Researcher: The target is a DUF4327 domain-containing protein from Nostocales: MIQQVIHPMVKLQRNVQSLVESNIIKPNDRIWKIALLYGDEWQHWKQELLDFGFSTQDPIGDLLAVEKWDDD

The starting nanobody, numbered sequentially, is: QVQLQESGGGLVQPGGSLRLSCTASESSSKIVLMGWYRQISGKERELVARIVPQLPRIDYSDSVKGRFTITRDNTKNTVYLQMNSLKRGDTAVYYCNAIALSPEGVKSIWGQGTQVTVSS

Here is the predicted structure of the unmutated complex.
């Protein structure tokens, strides 16, 4: 039984895209707005985002533009 | 699963007031936005008011600013729409809307609507 596993950062990208389409946030908003919306659940992605080289001051559009995260 | 329960509609004279309420039933999803839309007969559904508490942000349509007030009771996942100085043009079906956010996804949930009629 092989289940398809979606990379956690790809899940974040999809969720953030939905928030943009709903006009809750905009691509030129900063990533810290996403952290505020998730609250305690932000810990799910926080470390991997920082390890990839993002800061919470970076635009959401830059997050959405990443094509490949990690092949581990 | 999130469900919305709306109340408070009815018939009122011009210049009168009504208070709508909407409660989200599920607590396991994080509700990040609640608000109200309305559909005036023959027109598309339009924003009335919405609140994003965590940012924070409240949005009103221009047609209701100064007359309507949205508030939220976090202890019950409930929003209220206080509608003052009602006009005949406010006659519509009012729909509660909520956006639920989790690590697994984003969901938009709609109420069944409540009729507000402003008639002399």
């Amino acid at each position: 039984m092989i289940q398809q596993v979606i990379h956690p950062m790809v899940k974040l990208q999809r969720n953030v895209q939905s928030l943009v389409e709903s006009n809750i946030i905009k691509p030129n908003d900063r990533i810290w707005k996403i952290a505020l919306l998730y609250g305690d659940e932000w810990q799910h992605w926080k470390q991997e985002l920082l390890d990839f080289g993002f800061s919470t001051q970076d635009p959401i559009g830059d997050l959405l533009a990443v094509e490949k995260w990690d092949d581990d | 699963q999130v469900q919305l329960q709306e109340s408070g509609g009815g018939l009122v004279q011009p210049g009168g007031s009504l208070r709508l309420s909407c409660t989200a039933s599920e607590s396991s999803s994080k509700i990040v936005l609640m608000g109200w839309y309305r559909q005036i007969s023959g027109k598309e559904r339009e924003l009335v008011a919405r609140i994003v508490p965590q940012l924070p942000r409240i949005d009103y349509s221009d047609s209701v600013k100064g007359r309507f007030t949205i508030t939220r009771d976090n202890t019950k996942n409930t929003v209220y729409l206080q509608m003052n100085s009602l006009k005949r043009g406010d006659t519509a079906v009012y729909y509660c809307n909520a956006i639920a956010l989790s690590p697994e996804g984003v969901k938009s949930i709609w109420g069944q609507g409540t009729q507000v009629t402003v008639s002399s």

Modeller: All structures and outcomes here come from comparing computed models, and none is measured.

Researcher: The binder's Arg57, in CDR2, hydrogen-bonds to the backbone of target Asn23 and Ile24. Is Arg57→Leu a gain-of-affinity edit?

Modeller: Yes, predicted affinity improves, and this variant becomes the running best. Leucine gives up those bonds and only grazes the two target loop residues, so the contacts don't explain the gain.

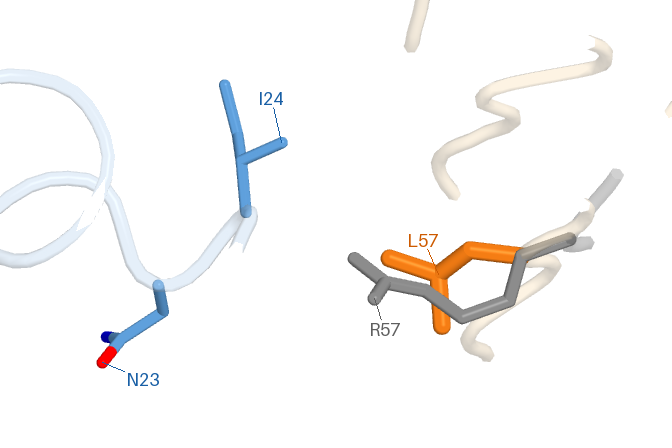
Arg57→Leu beside target Asn23 and Ile24, with the old side chain gray, the new one orange and target residues blue. Each close-up shows one of several predicted models, with close polar atoms joined by dashes; only those that persist from model to model count as bonds in the text.

Researcher: In CDR3, the backbone of Ser102 hydrogen-bonds to target Asn15 and Tyr38. Does Ser102→Gly push affinity up or down?

Modeller: Down, in the prediction, so serine stays. Glycine makes no stable contact, and the neighbouring Pro103 loses its hold on target Asn15, Glu41 and Trp45. Glycine's flexibility probably unsettles the loop shape that presents these backbone bonds.

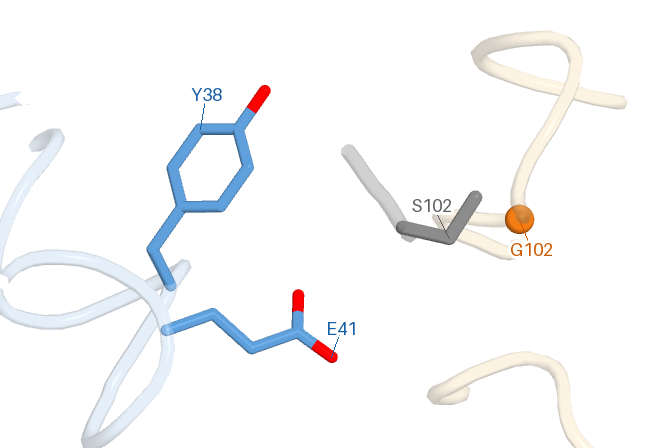
Ser102→Gly, with target Tyr38 and Glu41.

Researcher: Gly105, also in CDR3, just brushes target Asn15. Would the binder bind better or worse after Gly105→Ser?

Modeller: Better, as modelled, and the edit is carried forward. Serine brushes Asn15 just as lightly. It may help by restricting the loop's backbone, though no new contact accounts for the gain.

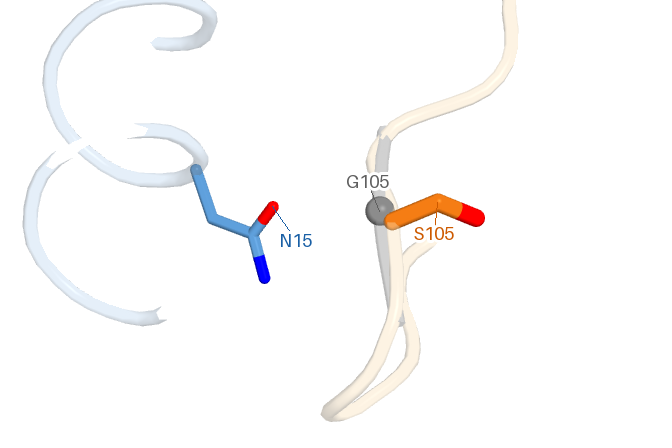
Gly105→Ser, with target Asn15.

Researcher: CDR3's Glu104 lies against target Lys11 and forms a salt bridge with it. Assess whether the Glu104→Tyr variant is likely to gain or lose affinity.

Modeller: Likely to lose a great deal of predicted affinity, so glutamate stays. Tyrosine rests on target Lys11 and Trp45, and binder Leu55 picks up target Leu36, but the salt bridge is gone. Binder Ser102 also loses its bond to target Tyr38, and binder Pro103 its contact with Trp45, suggesting that the ring disturbs its neighbours.

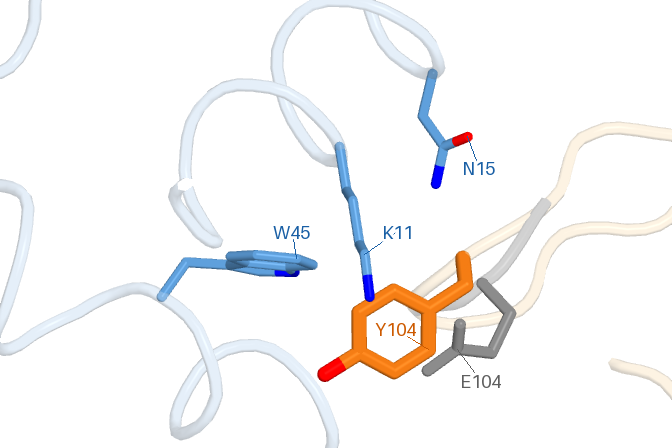
Glu104→Tyr, with target Lys11, Asn15 and Trp45.

Researcher: Leu55, in CDR2, sits against target Ile24, Lys33 and Leu37. Does the Leu55→Val variant retain less affinity than the running best?

Modeller: Yes, it is predicted to retain less, and leucine is kept. Of those partners, valine reaches only Leu37. It seems too short to span the gap between the target's loop and helix.

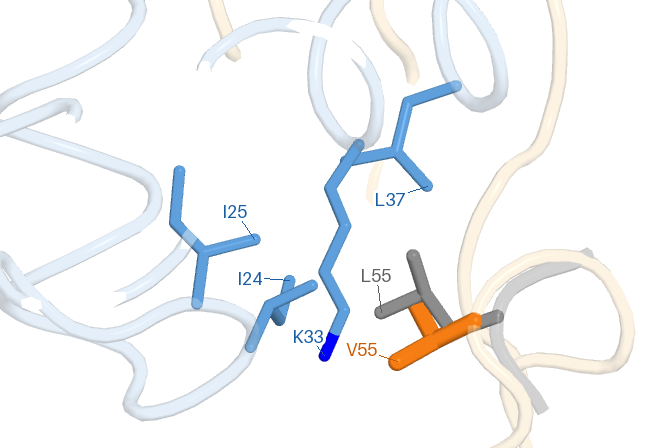
Leu55→Val, with target Ile24, Ile25, Lys33 and Leu37.

Researcher: With Leu55 still touching target Ile24, Lys33 and Leu37, is Leu55→Ile a gain-of-affinity edit?

Modeller: No, computed affinity is about unchanged, so leucine remains. Isoleucine keeps the same partners. It branches like valine but has leucine's size, which suggests that reach matters more here than branching.

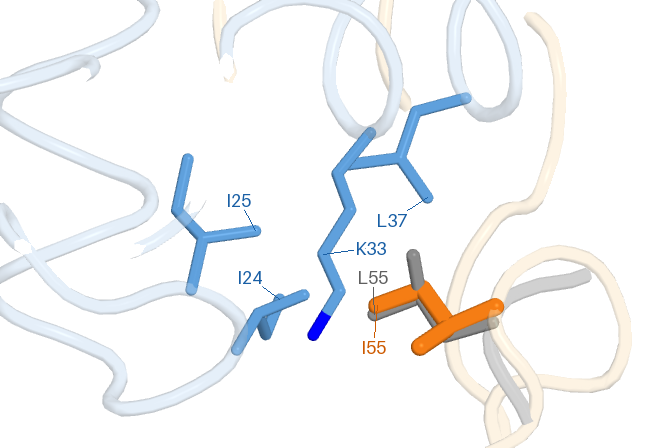
Leu55→Ile, with target Ile24, Ile25, Lys33 and Leu37.

Researcher: CDR3's Pro103 bonds through its backbone to target Asn15 and nestles against target Glu41, His44 and Trp45. Does Pro103→Tyr move affinity up or down?

Modeller: Neither direction, it seems from the prediction, and proline stays. Tyrosine keeps the backbone bond and the contacts with His44 and Trp45, while trading Glu41 for target Lys11. The exchange may roughly cancel out.

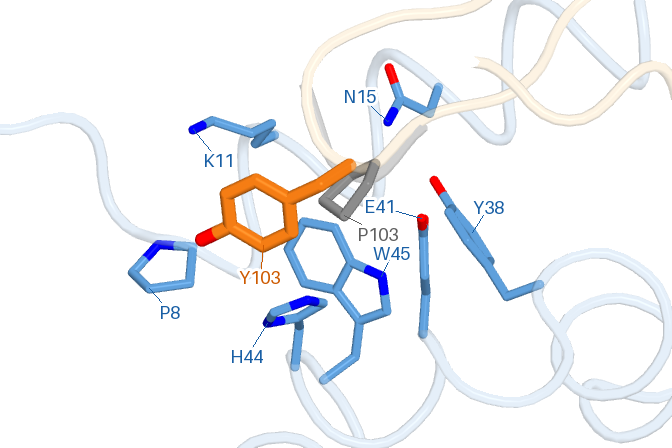
Pro103→Tyr, with target Pro8, Lys11, Asn15, Tyr38, Glu41, His44 and Trp45.

Researcher: Leu101, in CDR3, leans on target Leu37 and Tyr38. Would binding be better or worse after Leu101→Ile?

Modeller: Neither, it is expected to be similar, so the edit is dropped. Isoleucine meets the same helical residues, and this hydrophobic patch apparently accepts either shape.

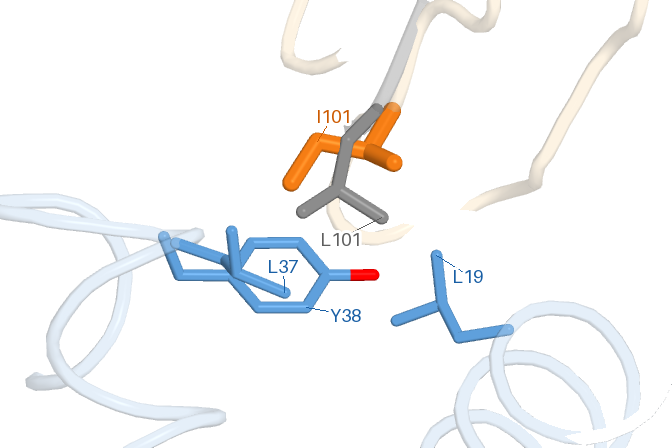
Leu101→Ile, with target Leu19, Leu37 and Tyr38.

Researcher: CDR3's Ile99 presses against target Ile24. Is the Ile99→Arg variant likely to gain or lose affinity?

Modeller: Likely to lose it, by a large predicted margin, and isoleucine stays. The binder no longer has a reliable placement on the target, so new contacts can't be read. A long, charged side chain is probably costly to bury against hydrophobic Ile24.

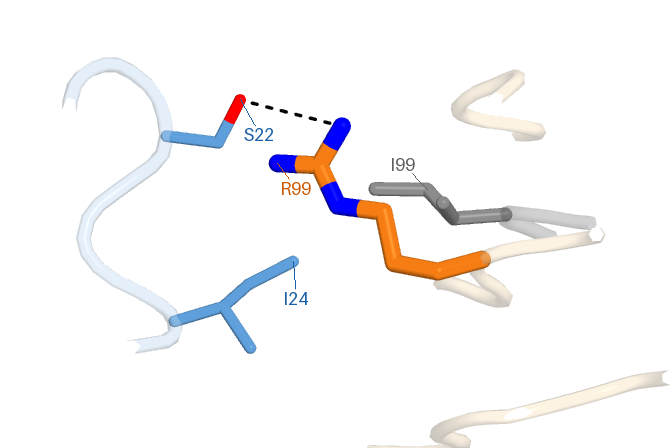
Ile99→Arg, with target Ser22 and Ile24.

Researcher: Pro103 still contacts target Glu41, His44 and Trp45, with a backbone bond to target Asn15. Does the Pro103→Leu variant retain less affinity than the running best?

Modeller: No, it holds more in the model and becomes the running best. Leucine preserves all those contacts and adds target Tyr38. A flexible aliphatic side chain may fill this largely aromatic site better than compact proline or a flat tyrosine ring.

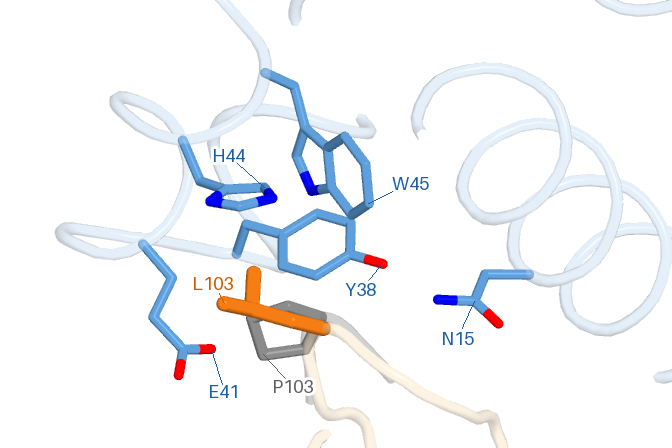
Pro103→Leu, with target Asn15, Tyr38, Glu41, His44 and Trp45.

Researcher: Returning to Ile99, which rests on target Ile24, is Ile99→Val a gain-of-affinity edit?

Modeller: No, predicted affinity is essentially unchanged, and isoleucine is retained. Valine still reaches Ile24. Set beside the arginine result, this suggests that nonpolar character matters more here than exact size.

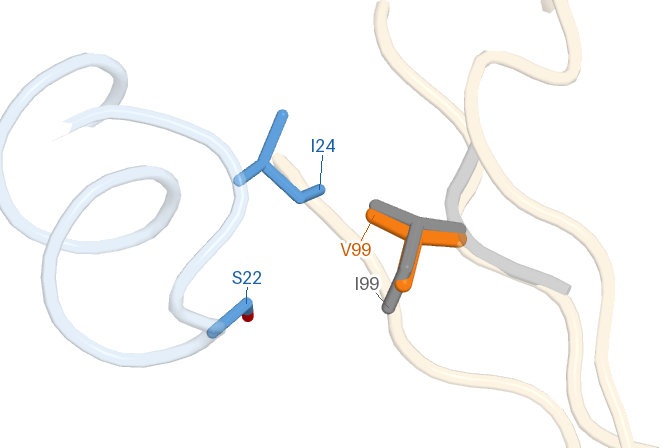
Ile99→Val, with target Ser22 and Ile24.

Researcher: Glu104 still has its packing and salt bridge with target Lys11, but now follows Leu103. In this setting, does Glu104→Tyr push affinity up or down?

Modeller: Neither direction, as computed, so glutamate stays. Tyrosine lies against target Lys11 and Trp45 and hydrogen-bonds to target His44. The backbone bond to target Tyr38 passes from binder Ser102 to Leu103, and binder Ser105 gains one to target Asn15. These bonds may offset the lost salt bridge. The same edit fares far worse beside Pro103, so its predicted effect depends on its neighbour.

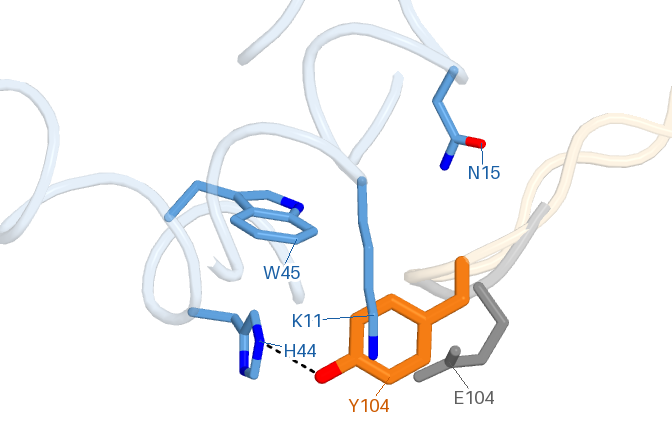
Glu104→Tyr, with target Lys11, Asn15, His44 and Trp45.

Researcher: Val106, in CDR3, fits against Asn15, Ser18 and Leu19 on a target helix. Would the binder bind better or worse after Val106→Ile?

Modeller: Worse, according to the prediction, and valine is kept. Isoleucine holds on to Ser18 and Leu19 but loses Asn15. Its extra carbon may keep it from seating closely on the helix.

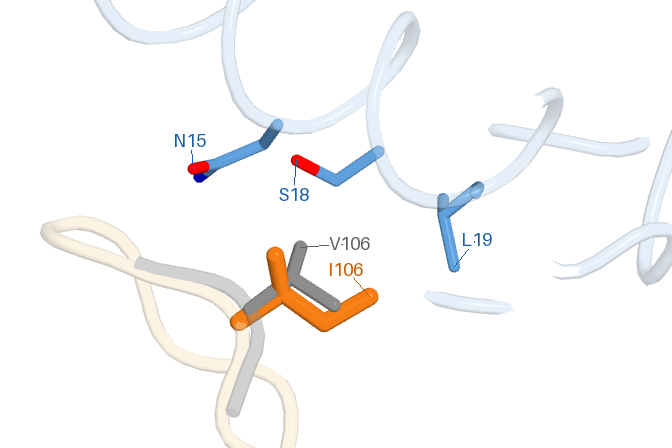
Val106→Ile, with target Asn15, Ser18 and Leu19.

Researcher: CDR3's Ala100 has no consistent contact with the target. Assess whether the Ala100→Leu variant is likely to gain or lose affinity.

Modeller: Likely neither; modelled affinity holds, and alanine stays. Leucine finds no lasting partner either, so the added hydrophobic bulk seems to go unused.

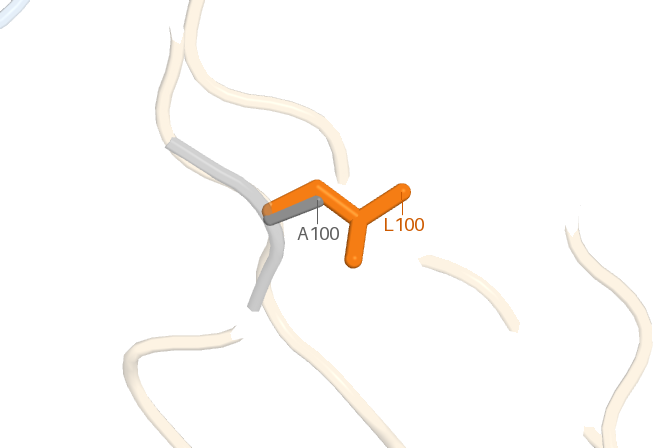
Ala100→Leu, with no target residue near enough to draw.

Researcher: Ser108, further along CDR3, also lacks a stable target contact. Does the Ser108→Asn variant retain less affinity than the running best?

Modeller: No, it is predicted to retain about the same, and serine remains. Asparagine doesn't engage the target either, which is probably why this polar swap matters little.

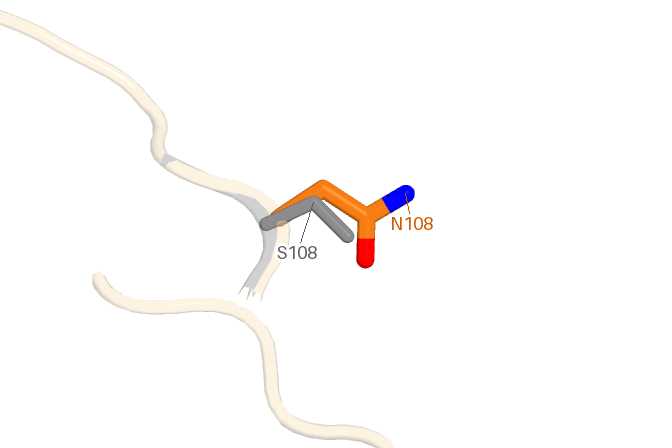
Ser108→Asn, with no target residue close enough to show.

Researcher: Back at Glu104, which lies along target Lys11 and pairs with its charge, is Glu104→Leu a gain-of-affinity edit?

Modeller: No, it reduces predicted affinity, so glutamate stays. Leucine only skims target Lys11 and Asn15. It appears to forfeit the salt bridge without the compensating contacts that tyrosine makes in this same design.

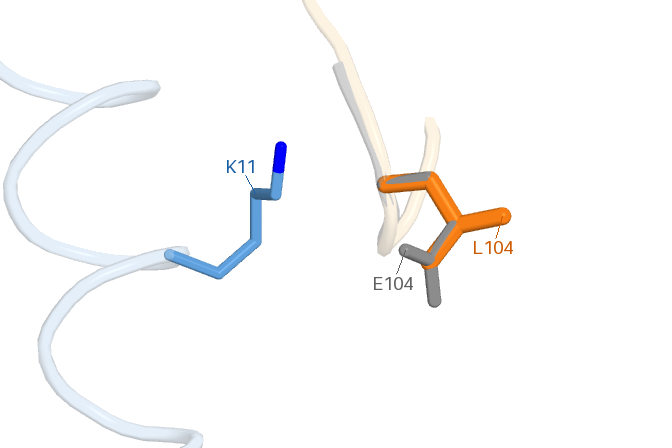
Glu104→Leu, with target Lys11.

Researcher: Ser105 has only a glancing contact with target Asn15. Does Ser105→Gln send affinity up or down?

Modeller: Neither direction, the model suggests, and serine is kept. Glutamine's contact with Asn15 is equally faint. That fits the idea that the earlier gain comes from replacing flexible glycine, with the particular side chain mattering less.

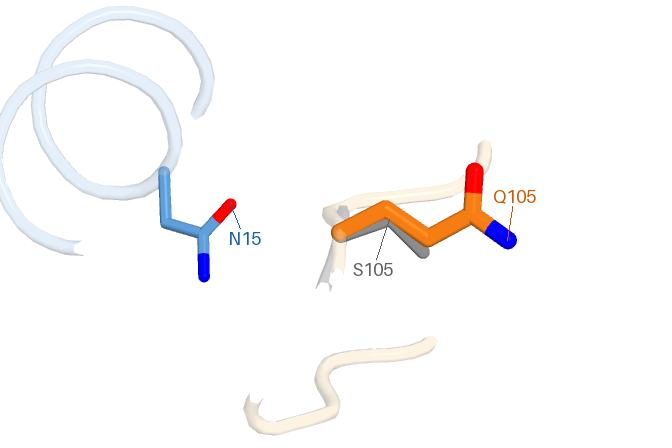
Ser105→Gln, with target Asn15.

Researcher: Gln54, in CDR2, grazes target Leu36 and Leu37. Would binding be better or worse after Gln54→Met?

Modeller: Neither, predicted binding is similar, so glutamine stays. Methionine also only grazes those leucines. Its chemistry suits them, but it probably buries too little surface to benefit.

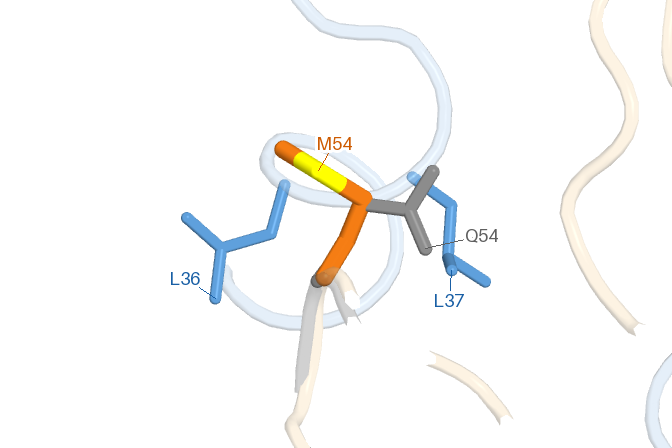
Gln54→Met, with target Leu36 and Leu37.

Researcher: Which design is best overall?

Modeller: The one carrying Arg57→Leu + Gly105→Ser + Pro103→Leu. It is predicted to bind far better than the starting nanobody, with a confidently modelled interface. Its sequence is: QVQLQESGGGLVQPGGSLRLSCTASESSSKIVLMGWYRQISGKERELVARIVPQLPLIDYSDSVKGRFTITRDNTKNTVYLQMNSLKRGDTAVYYCNAIALSLESVKSIWGQGTQVTVSS

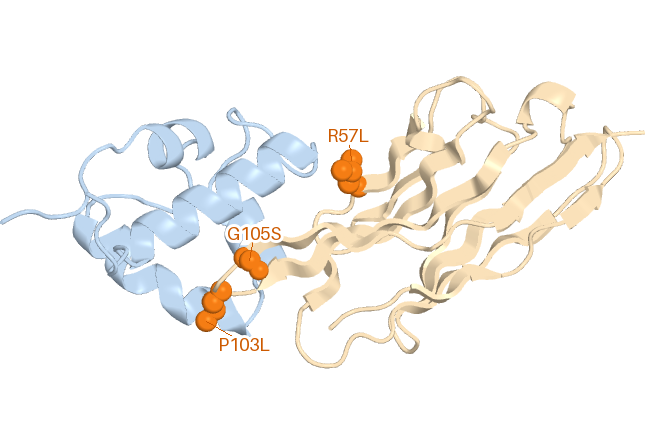
The whole final complex, with the target pale blue, the binder pale orange and the side chains that differ from the start as orange spheres.

Researcher: What does this target want from a binder?

Modeller: The predictions favor hydrophobic cover over target Ile24, Leu37 and Tyr38. Binder Leu33, Val52 and Ile99 gather on Ile24, while binder Val32, Leu55 and Leu101 meet Leu37, with Leu101 also reaching Tyr38. Binder Lys30 hydrogen-bonds to the target's backbone at Leu37, and binder Arg50 does so at Ser22 and Asn23. Among these binder positions, only 55, 99 and 101 are varied: leucine or isoleucine suits 55 and 101, and isoleucine or valine suits 99.

In the rest of CDR3, they favor serine at 102, with its backbone bonds to target Asn15 and Tyr38, and leucine at 103, against target Tyr38, Glu41, His44 and Trp45. They also favor glutamate at 104 opposite target Lys11, serine or glutamine at 105, and compact valine at 106. In CDR2, leucine is preferred to arginine at 57, despite the hydrogen bonds it gives up.

They disfavor glycine at binder positions 102 and 105, arginine at 99, shortening 55 to valine and enlarging 106 to isoleucine. Removing the salt bridge at 104 is tolerated only with tyrosine beside Leu103. The edits at 54, 100 and 108, which make little or no contact, bring no predicted benefit.